# Swaps in an antibody Fv modelled against the copper chaperone CopZ

Target, copper chaperone CopZ: MAEATLQVEGMTCNHCKMSVEKALRGLEGITAVAVDLAAKTAHVTYDPAKVNLEAMKKAVAEAGYEVK

Starting Fv: VH: QVQLPESGPRLVKPSETLSLTCSVSGESVSSDRYLWTWIRQHPGKGLEWIGNILYPENPDYSPSLKTRLTISIDTSKNQFYLRLNSATAADTAVYYCAREAPTPGDDPFDGIVIDVWGQGTTVTVSS VL: DIVMTQSPLSLPVTPGEPASISCRSSQSRLRGNRKIPVDWYLQKPGQSPQLLIYLTSNRFSGVPDRFSGSGSGTYFTLKISRVEAEDVGVYYCMQNTQFPPTFGQGTKVEIK

Modelled complex:
Amino acid sequence: MAEATLQVEGMTCNHCKMSVEKALRGLEGITAVAVDLAAKTAHVTYDPAKVNLEAMKKAVAEAGYEVK
Amino acid sequence: QVQLPESGPRLVKPSETLSLTCSVSGESVSSDRYLWTWIRQHPGKGLEWIGNILYPENPDYSPSLKTRLTISIDTSKNQFYLRLNSATAADTAVYYCAREAPTPGDDPFDGIVIDVWGQGTTVTVSS
Amino acid sequence: DIVMTQSPLSLPVTPGEPASISCRSSQSRLRGNRKIPVDWYLQKPGQSPQLLIYLTSNRFSGVPDRFSGSGSGTYFTLKISRVEAEDVGVYYCMQNTQFPPTFGQGTKVEIK
């Protein structure tokens, strides 16, 4: 299992946190997601054989937020 | 079976603090998957979202009420609270506690819905 | 804030006939790329609101199939294919994607 920290712009409220968490949790291979609104980050534990950072960035973008 | 009874004084004098309690049963307020929410309904008007709180202490407040509003959690009592300072007649409403939760199903788009509502409590602000 | 505008505000109905309620949002997208869907709630007389439709077109658990939602962009519709007496109450559309969450004004449905 690998870990990644995504810097996510546009998260300003609890709805934003939950939206980003659901978008990332919907990807096959994700085992844990934790968003930190104050740091504007999403901490992800994942199986790199099943999912990559490009897929994570795309999922966050489709939810309306931007990964730097 | 999640239930969200509201309690608190039904009559509040102008300039005083409106204080309400939501007693949560069937679910823990310390869950990080739900938003514990206050919504009000003005006489003869529609619904207004007031604010919510995410465990442990992450509230969001309606911009129109933010300067007067405090929402808090007490995990030992499994309750969350509304405090609205400097009450005016415009704060007269039915107040609901509620739960906001992620939408069910496998939809790739995120959504948050209000899936549980309390019974509502009427608060009148009058001298 | 996103303004949700419902039409009509009052809808007298005859049981067995169809009914339709519209909701228009002042903004269709969050940051240009996230669609803003609409949820529908019903508040029956003397009751708290209850969820009917989420994400524009999905029926919530226990909601009869005579209720359907549709829409895209800024225009959304709730339809009741055959109105029953138990369907009376106030219907609210809501967006819960762009902060702050906002409701429409409500549409009062009543038997004429």

The starting Fv sat on a CopZ helix bearing Asn14, His15, Lys17, Met18, Ser19 and Lys22, and also reached Cys13 and the stretch from Ala63 to Tyr65. All structures and binding outcomes were computed predictions, and none was measured. Binder residues are marked VH or VL, unmarked residues belong to CopZ, and numbering is sequential along each chain. Each step was made on, and compared with, the best design so far, called the reference.

Step 1. VH Thr103Pro + VL Phe99Trp replaced a threonine hydrogen-bonded to Lys22 and a ring resting on Cys13. Under these swaps, the predicted interface became neither stronger nor weaker, and neither was kept. The tryptophan still met Cys13. The lost bonds to Lys22 may have been offset by a new one from VL Arg34 to the Glu62 backbone.

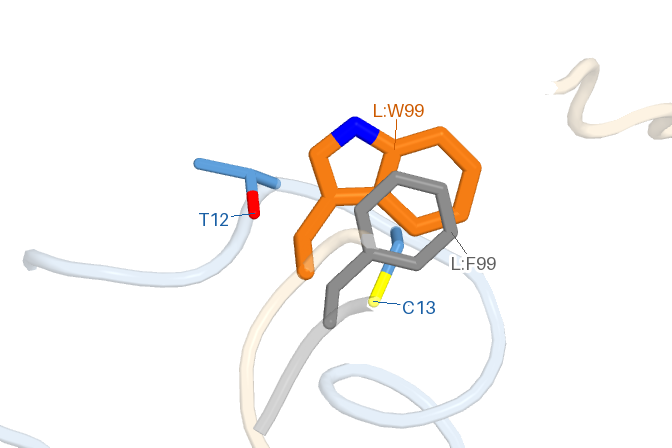
VL Phe99Trp beside Thr12 and Cys13, with the old side chain gray, the new one orange and target residues blue. The close-ups each come from a single predicted structure, whose polar contacts are dashed; some don't hold up in repeat predictions, and the text doesn't count them.

Step 2. VH Asp110Phe replaced a CDR-H3 aspartate hydrogen-bonded to Ser19. The swap appeared beneficial to predicted binding and entered the reference. The ring lay against Met18, Ser19 and Lys22, suggesting that covering this helix face was worth more than the polar bonds.

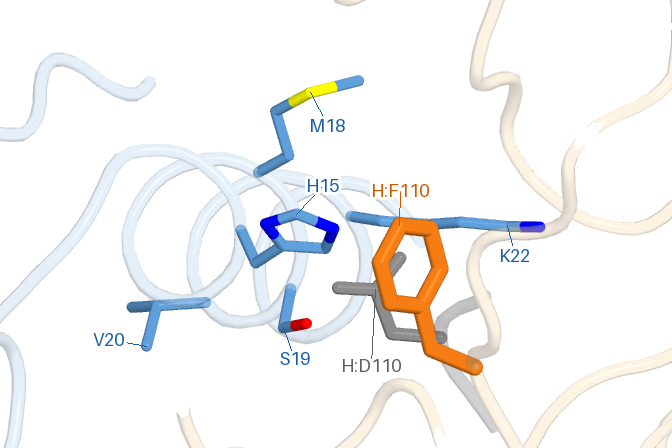
VH Asp110Phe beside Met18, Ser19 and Lys22.

Step 3. VH Pro108Ala changed a residue that only grazed Glu62. The variant was expected to bind on par with the reference and was set aside. Alanine made the same marginal contact.

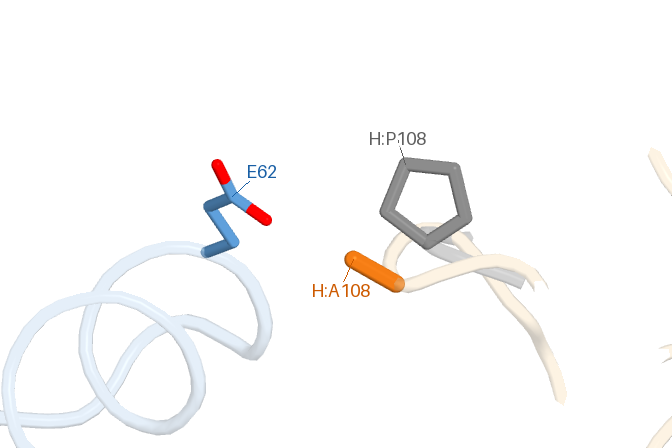
VH Pro108Ala beside Glu62.

Step 4. VH Arg33Val + Glu100Gln + Ile112Tyr replaced an arginine brushing Met18, a glutamate by then lacking stable contact, and an isoleucine against His15 and Met18. Predicted binding afterwards was much weaker, and the reference stood. No reliable pose emerged. Tyrosine may have been too bulky against the helix, but its effect was not isolated.

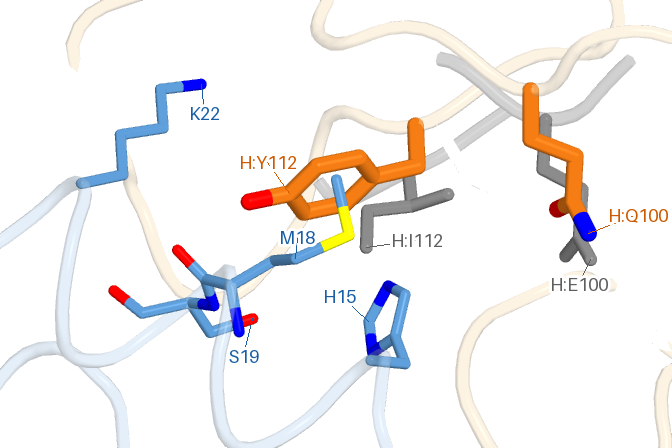
VH Glu100Gln + Ile112Tyr near His15, Met18 and Ser19.

Step 5. VH Leu35Gly + Glu100Asp + Ile112Val shortened a leucine lying on Met18, along with the same glutamate and isoleucine. The takeaway was that predicted binding improved, and all three were carried forward. VH Asp100 hydrogen-bonded to His15, and both it and VH Val112 lay against His15 and Met18, while VH Gly35 hardly reached Met18. Elsewhere, VH Asn52 bonded to His15 and VH Asp32 formed a salt bridge with Arg25. Together, the smaller residues may have let the helix settle closer.

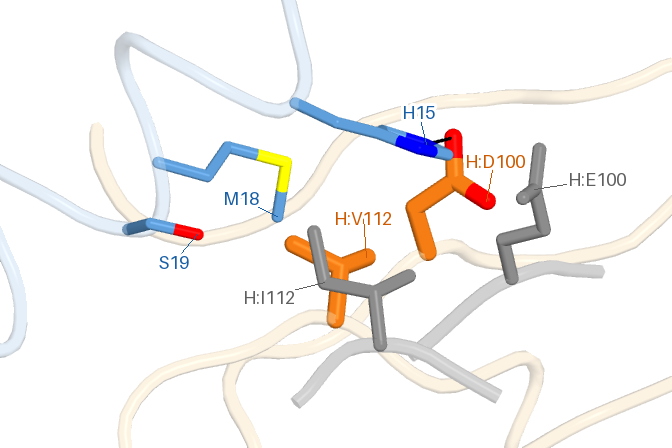
VH Glu100Asp + Ile112Val near His15, Met18 and Ser19.

Step 6. VH Phe109Pro + VL Thr97Ile changed two residues without lasting target contacts. Compared with the reference, the variant showed a large loss of predicted affinity and was dropped. It could not be placed confidently on CopZ, perhaps because a binder loop had changed shape.

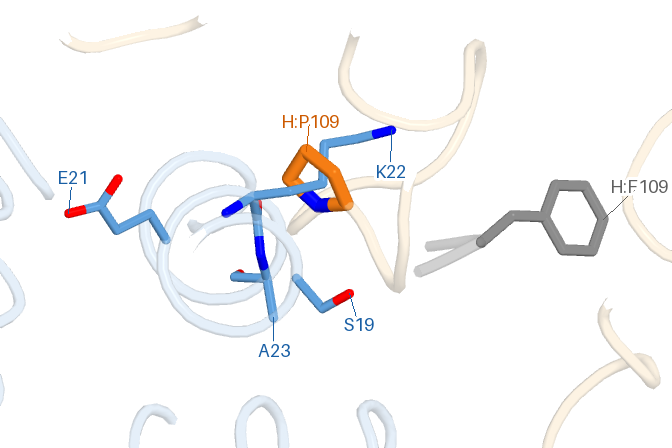
VH Phe109Pro in the double variant, overlaid on the earlier pose near Ser19, Lys22 and Ala23.

Step 7. VH Phe109Pro alone replaced the same noncontacting phenylalanine. Under this swap, the modelled interface became much weaker, and the reference remained. Again no dependable pose emerged, so the VL swap was not needed for such a loss. Proline restricts the backbone, and one directly after VH Pro108 may have locked CDR-H3 into an unsuitable shape.

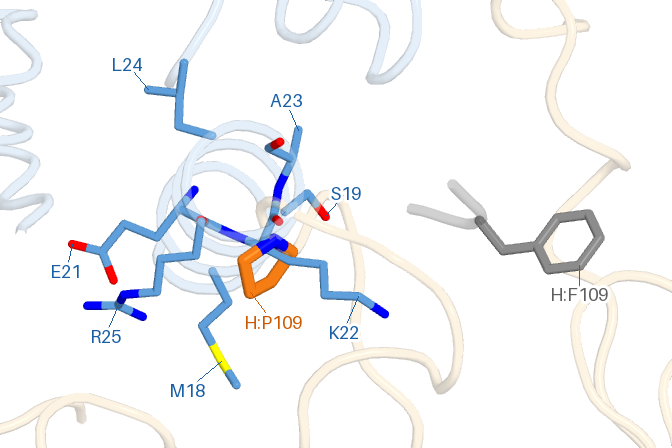
VH Phe109Pro overlaid on the earlier pose near Glu21, Lys22 and Ala23.

Step 8. VH Asp60Lys + Phe110Ile + Gly111Ser altered an aspartate touching Cys13 and bonded to the Asn14 backbone, a ring now on Lys22, Ala23 and Ala63, and a glycine skimming Ser19. The set appeared highly detrimental to predicted binding and was discarded. The pose was uncertain. Lysine cannot accept a hydrogen bond as aspartate does, although any of the three could have been responsible.

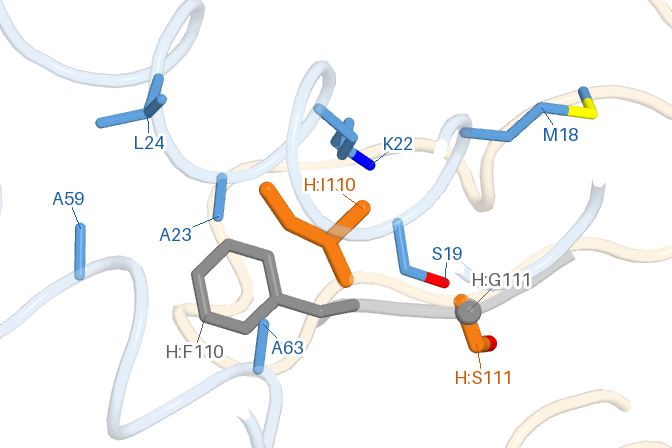
VH Phe110Ile + Gly111Ser overlaid on the earlier pose near Ser19, Lys22, Ala23 and Ala63.

Step 9. VH Leu54Asp replaced a CDR-H2 leucine nestled against Asn14, Lys17 and Met18. The variant was expected to bind more weakly than the reference and was not kept. Aspartate formed a salt bridge with Lys17 but lost Met18 and sat near the negative Glu21. Repulsion and lost nonpolar contact probably outweighed the new ion pair.

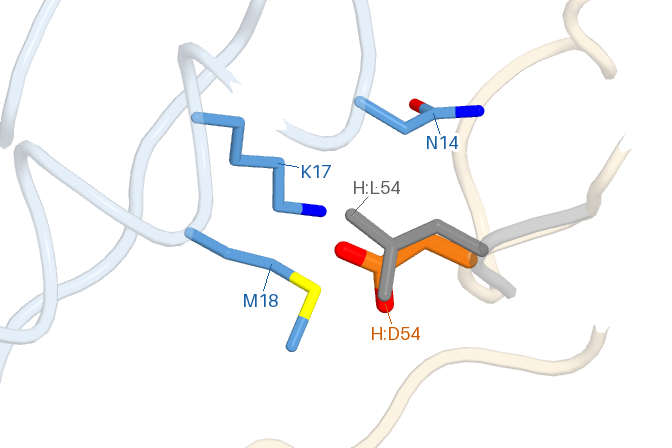
VH Leu54Asp beside Asn14, Lys17 and Met18.

Step 10. VH Pro102Phe replaced a proline resting on Lys22. Computed binding afterwards was weaker, so the proline stayed. The new ring reached both Met18 and Lys22, and the added contact did not explain the decline. Proline may have helped shape the loop.

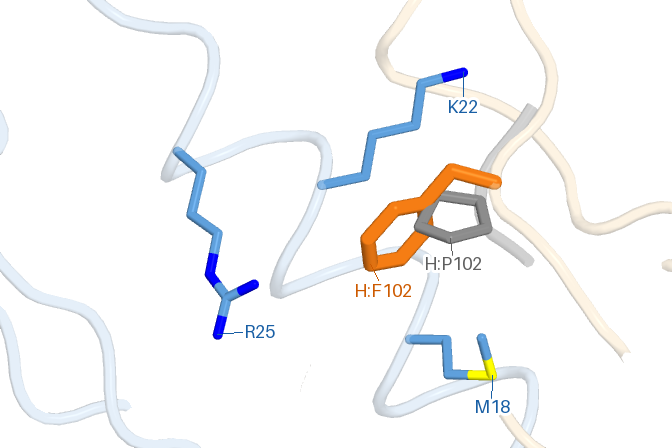
VH Pro102Phe beside Met18, Lys22 and Arg25.

Step 11. VH Asp100Glu + Phe110Asp + Val112Met changed two residues on His15 and Met18, and the ring on Lys22, Ala23 and Ala63. The upshot was that predicted binding deteriorated sharply, and the reference held. VH Glu100 lost Met18, while VH Met112 kept both partners. VH Asp110 formed a salt bridge with Lys22 but left both alanines, and VH Asn52 lost its bond to His15. Poorer nonpolar coverage probably contributed.

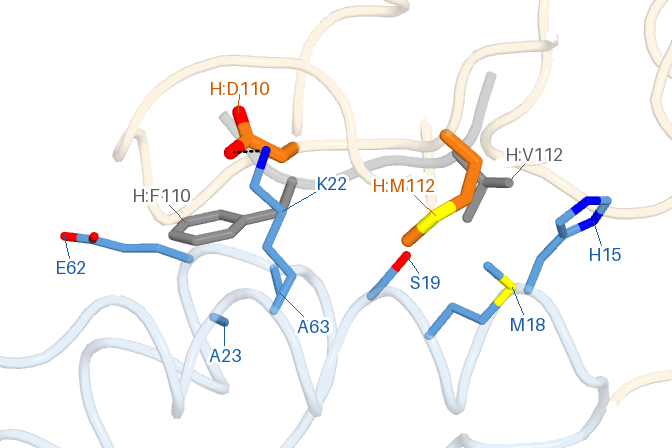
VH Phe110Asp + Val112Met near His15, Met18, Lys22 and Ala63.

Step 12. VH Phe110Leu + VH Gly111Arg + VL Asn96Lys replaced that same ring, the glycine near Ser19 and an asparagine hydrogen-bonded to His15. Relative to the reference, this binder showed a large loss of modelled affinity and was rejected. No trustworthy pose was found. Two long, positive side chains may have been hard to accommodate at a site containing Lys22.

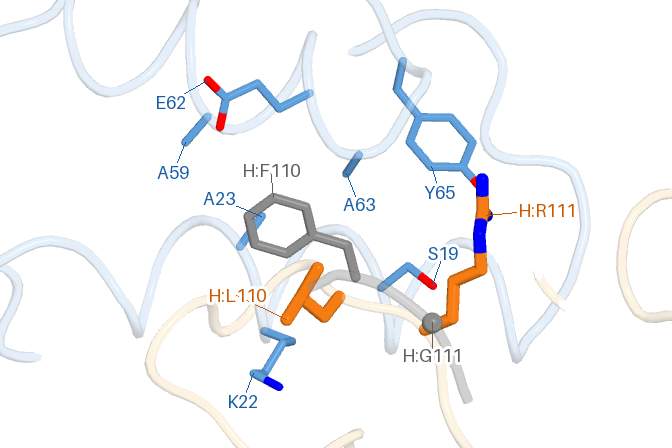
VH Phe110Leu + Gly111Arg overlaid on the earlier pose near Ser19, Lys22 and Ala63.

Step 13. VH Leu54Ile exchanged the leucine on Asn14, Lys17 and Met18 for its isomer. Under this swap, the predicted interface became weaker, and leucine was retained. Isoleucine, which branches nearer the backbone, lost Lys17. Together with step 9, this suggested that the position needed to span all three partners.

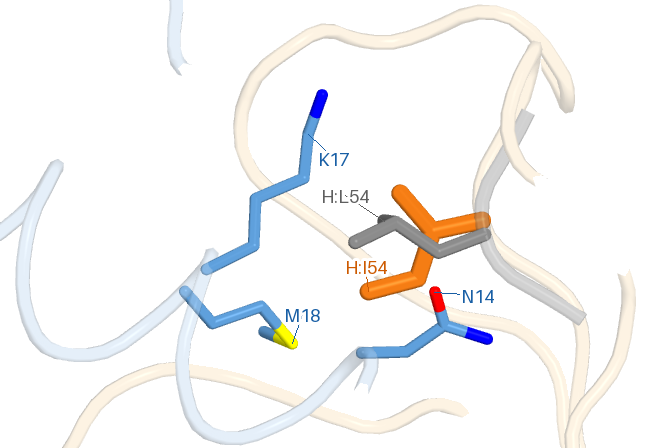
VH Leu54Ile beside Asn14, Lys17 and Met18.

Step 14. VH Pro108Ala + Phe109Pro replaced the proline grazing Glu62 and its noncontacting neighbour. The pair appeared highly beneficial to predicted binding and joined the reference. VH Pro109 lay against Glu62 and VH Val112 gained Ser19, although the Arg25 salt bridge and hydrogen bonds to His15 and Lys22 were lost, one each. Alone, the alanine had been neutral in an earlier reference and the proline very damaging. Moving the proline along by one position probably allowed a loop shape that consecutive prolines prevented.

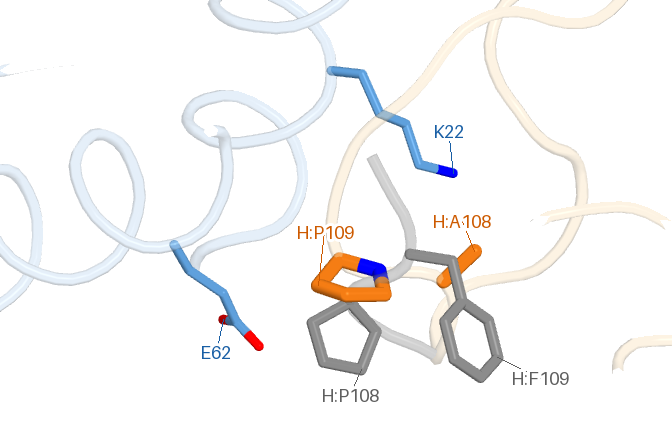
VH Pro108Ala + Phe109Pro beside Lys22 and Glu62.

Step 15. VH Asp100Glu lengthened the aspartate that bonded to His15 and touched Met18. The variant was expected to bind more weakly than the reference and was set aside. Glutamate kept the hydrogen bond but lost Met18, and VH Val112 lost Ser19. With charge unchanged, the extra methylene probably disturbed a close fit.

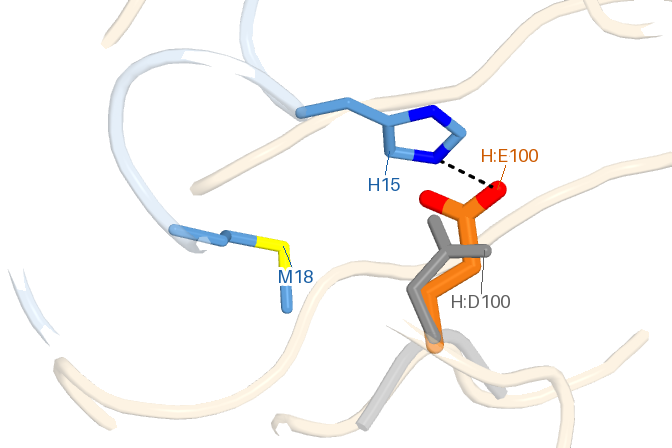
VH Asp100Glu beside His15 and Met18.

Step 16. VH Arg33Phe + Glu57Val + Pro104Tyr replaced an arginine brushing Met18 and Arg25, a glutamate touching Leu37 and salt-bridged to Lys17, and a proline skimming Lys22. Predicted binding afterwards was much weaker, leaving the reference unchanged. The pose was unresolved. Removal of the salt bridge was a plausible cause, but could not be separated from the two added rings.

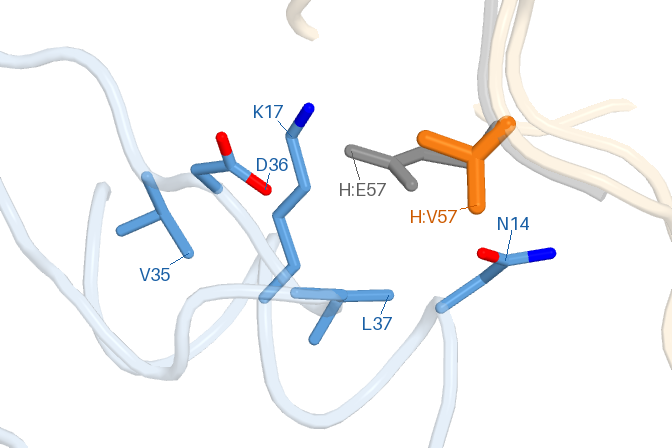
VH Glu57Val overlaid on the earlier pose near Lys17 and Leu37.

The best design came from step 14 and carried VH Leu35Gly + Glu100Asp + Pro108Ala + Phe109Pro + Asp110Phe + Ile112Val, with VL unchanged. It had a confidently modelled interface and was predicted to bind far better than the start.

Final Fv: VH: QVQLPESGPRLVKPSETLSLTCSVSGESVSSDRYGWTWIRQHPGKGLEWIGNILYPENPDYSPSLKTRLTISIDTSKNQFYLRLNSATAADTAVYYCARDAPTPGDDAPFGVVIDVWGQGTTVTVSS VL: DIVMTQSPLSLPVTPGEPASISCRSSQSRLRGNRKIPVDWYLQKPGQSPQLLIYLTSNRFSGVPDRFSGSGSGTYFTLKISRVEAEDVGVYYCMQNTQFPPTFGQGTKVEIK

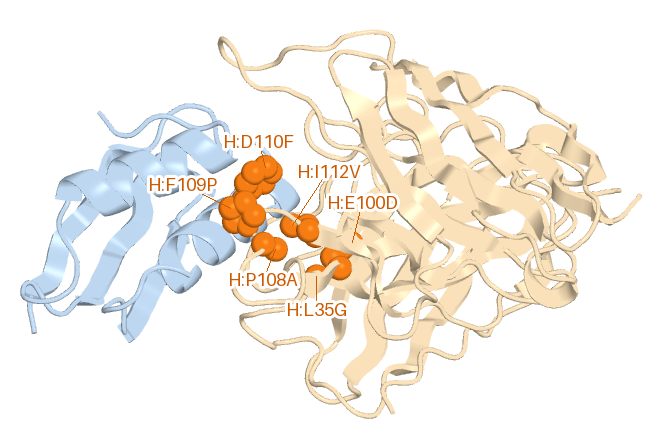
The final complex, with CopZ pale blue, the Fv pale orange and side chains that differ from the start as orange spheres.

Overall, the predictions favored polar partners for Asn14 and His15, surrounded by closely fitted nonpolar side chains. VH Asn52, VH Asp60 and the VH Asn58 backbone held Asn14, with leucine preferred at VH 54 and VH Glu57 pairing with Lys17. His15 and Met18 suited a short acid at VH 100, accompanied by small residues at VH 35 and VH 112. CDR-H3 fared best with proline at VH 102, alanine then proline at VH 108 and VH 109, and phenylalanine at VH 110, which ended against Glu62 and Ala63. That loop's backbone bonded to Ser19 and Lys22, while VL Arg31, VL Arg34 and VL Phe99 covered Tyr65, Glu62 and Cys13, respectively. The predictions disfavored trading nonpolar contact for a salt bridge, lengthening the acid facing His15, and placing prolines at both VH 108 and VH 109.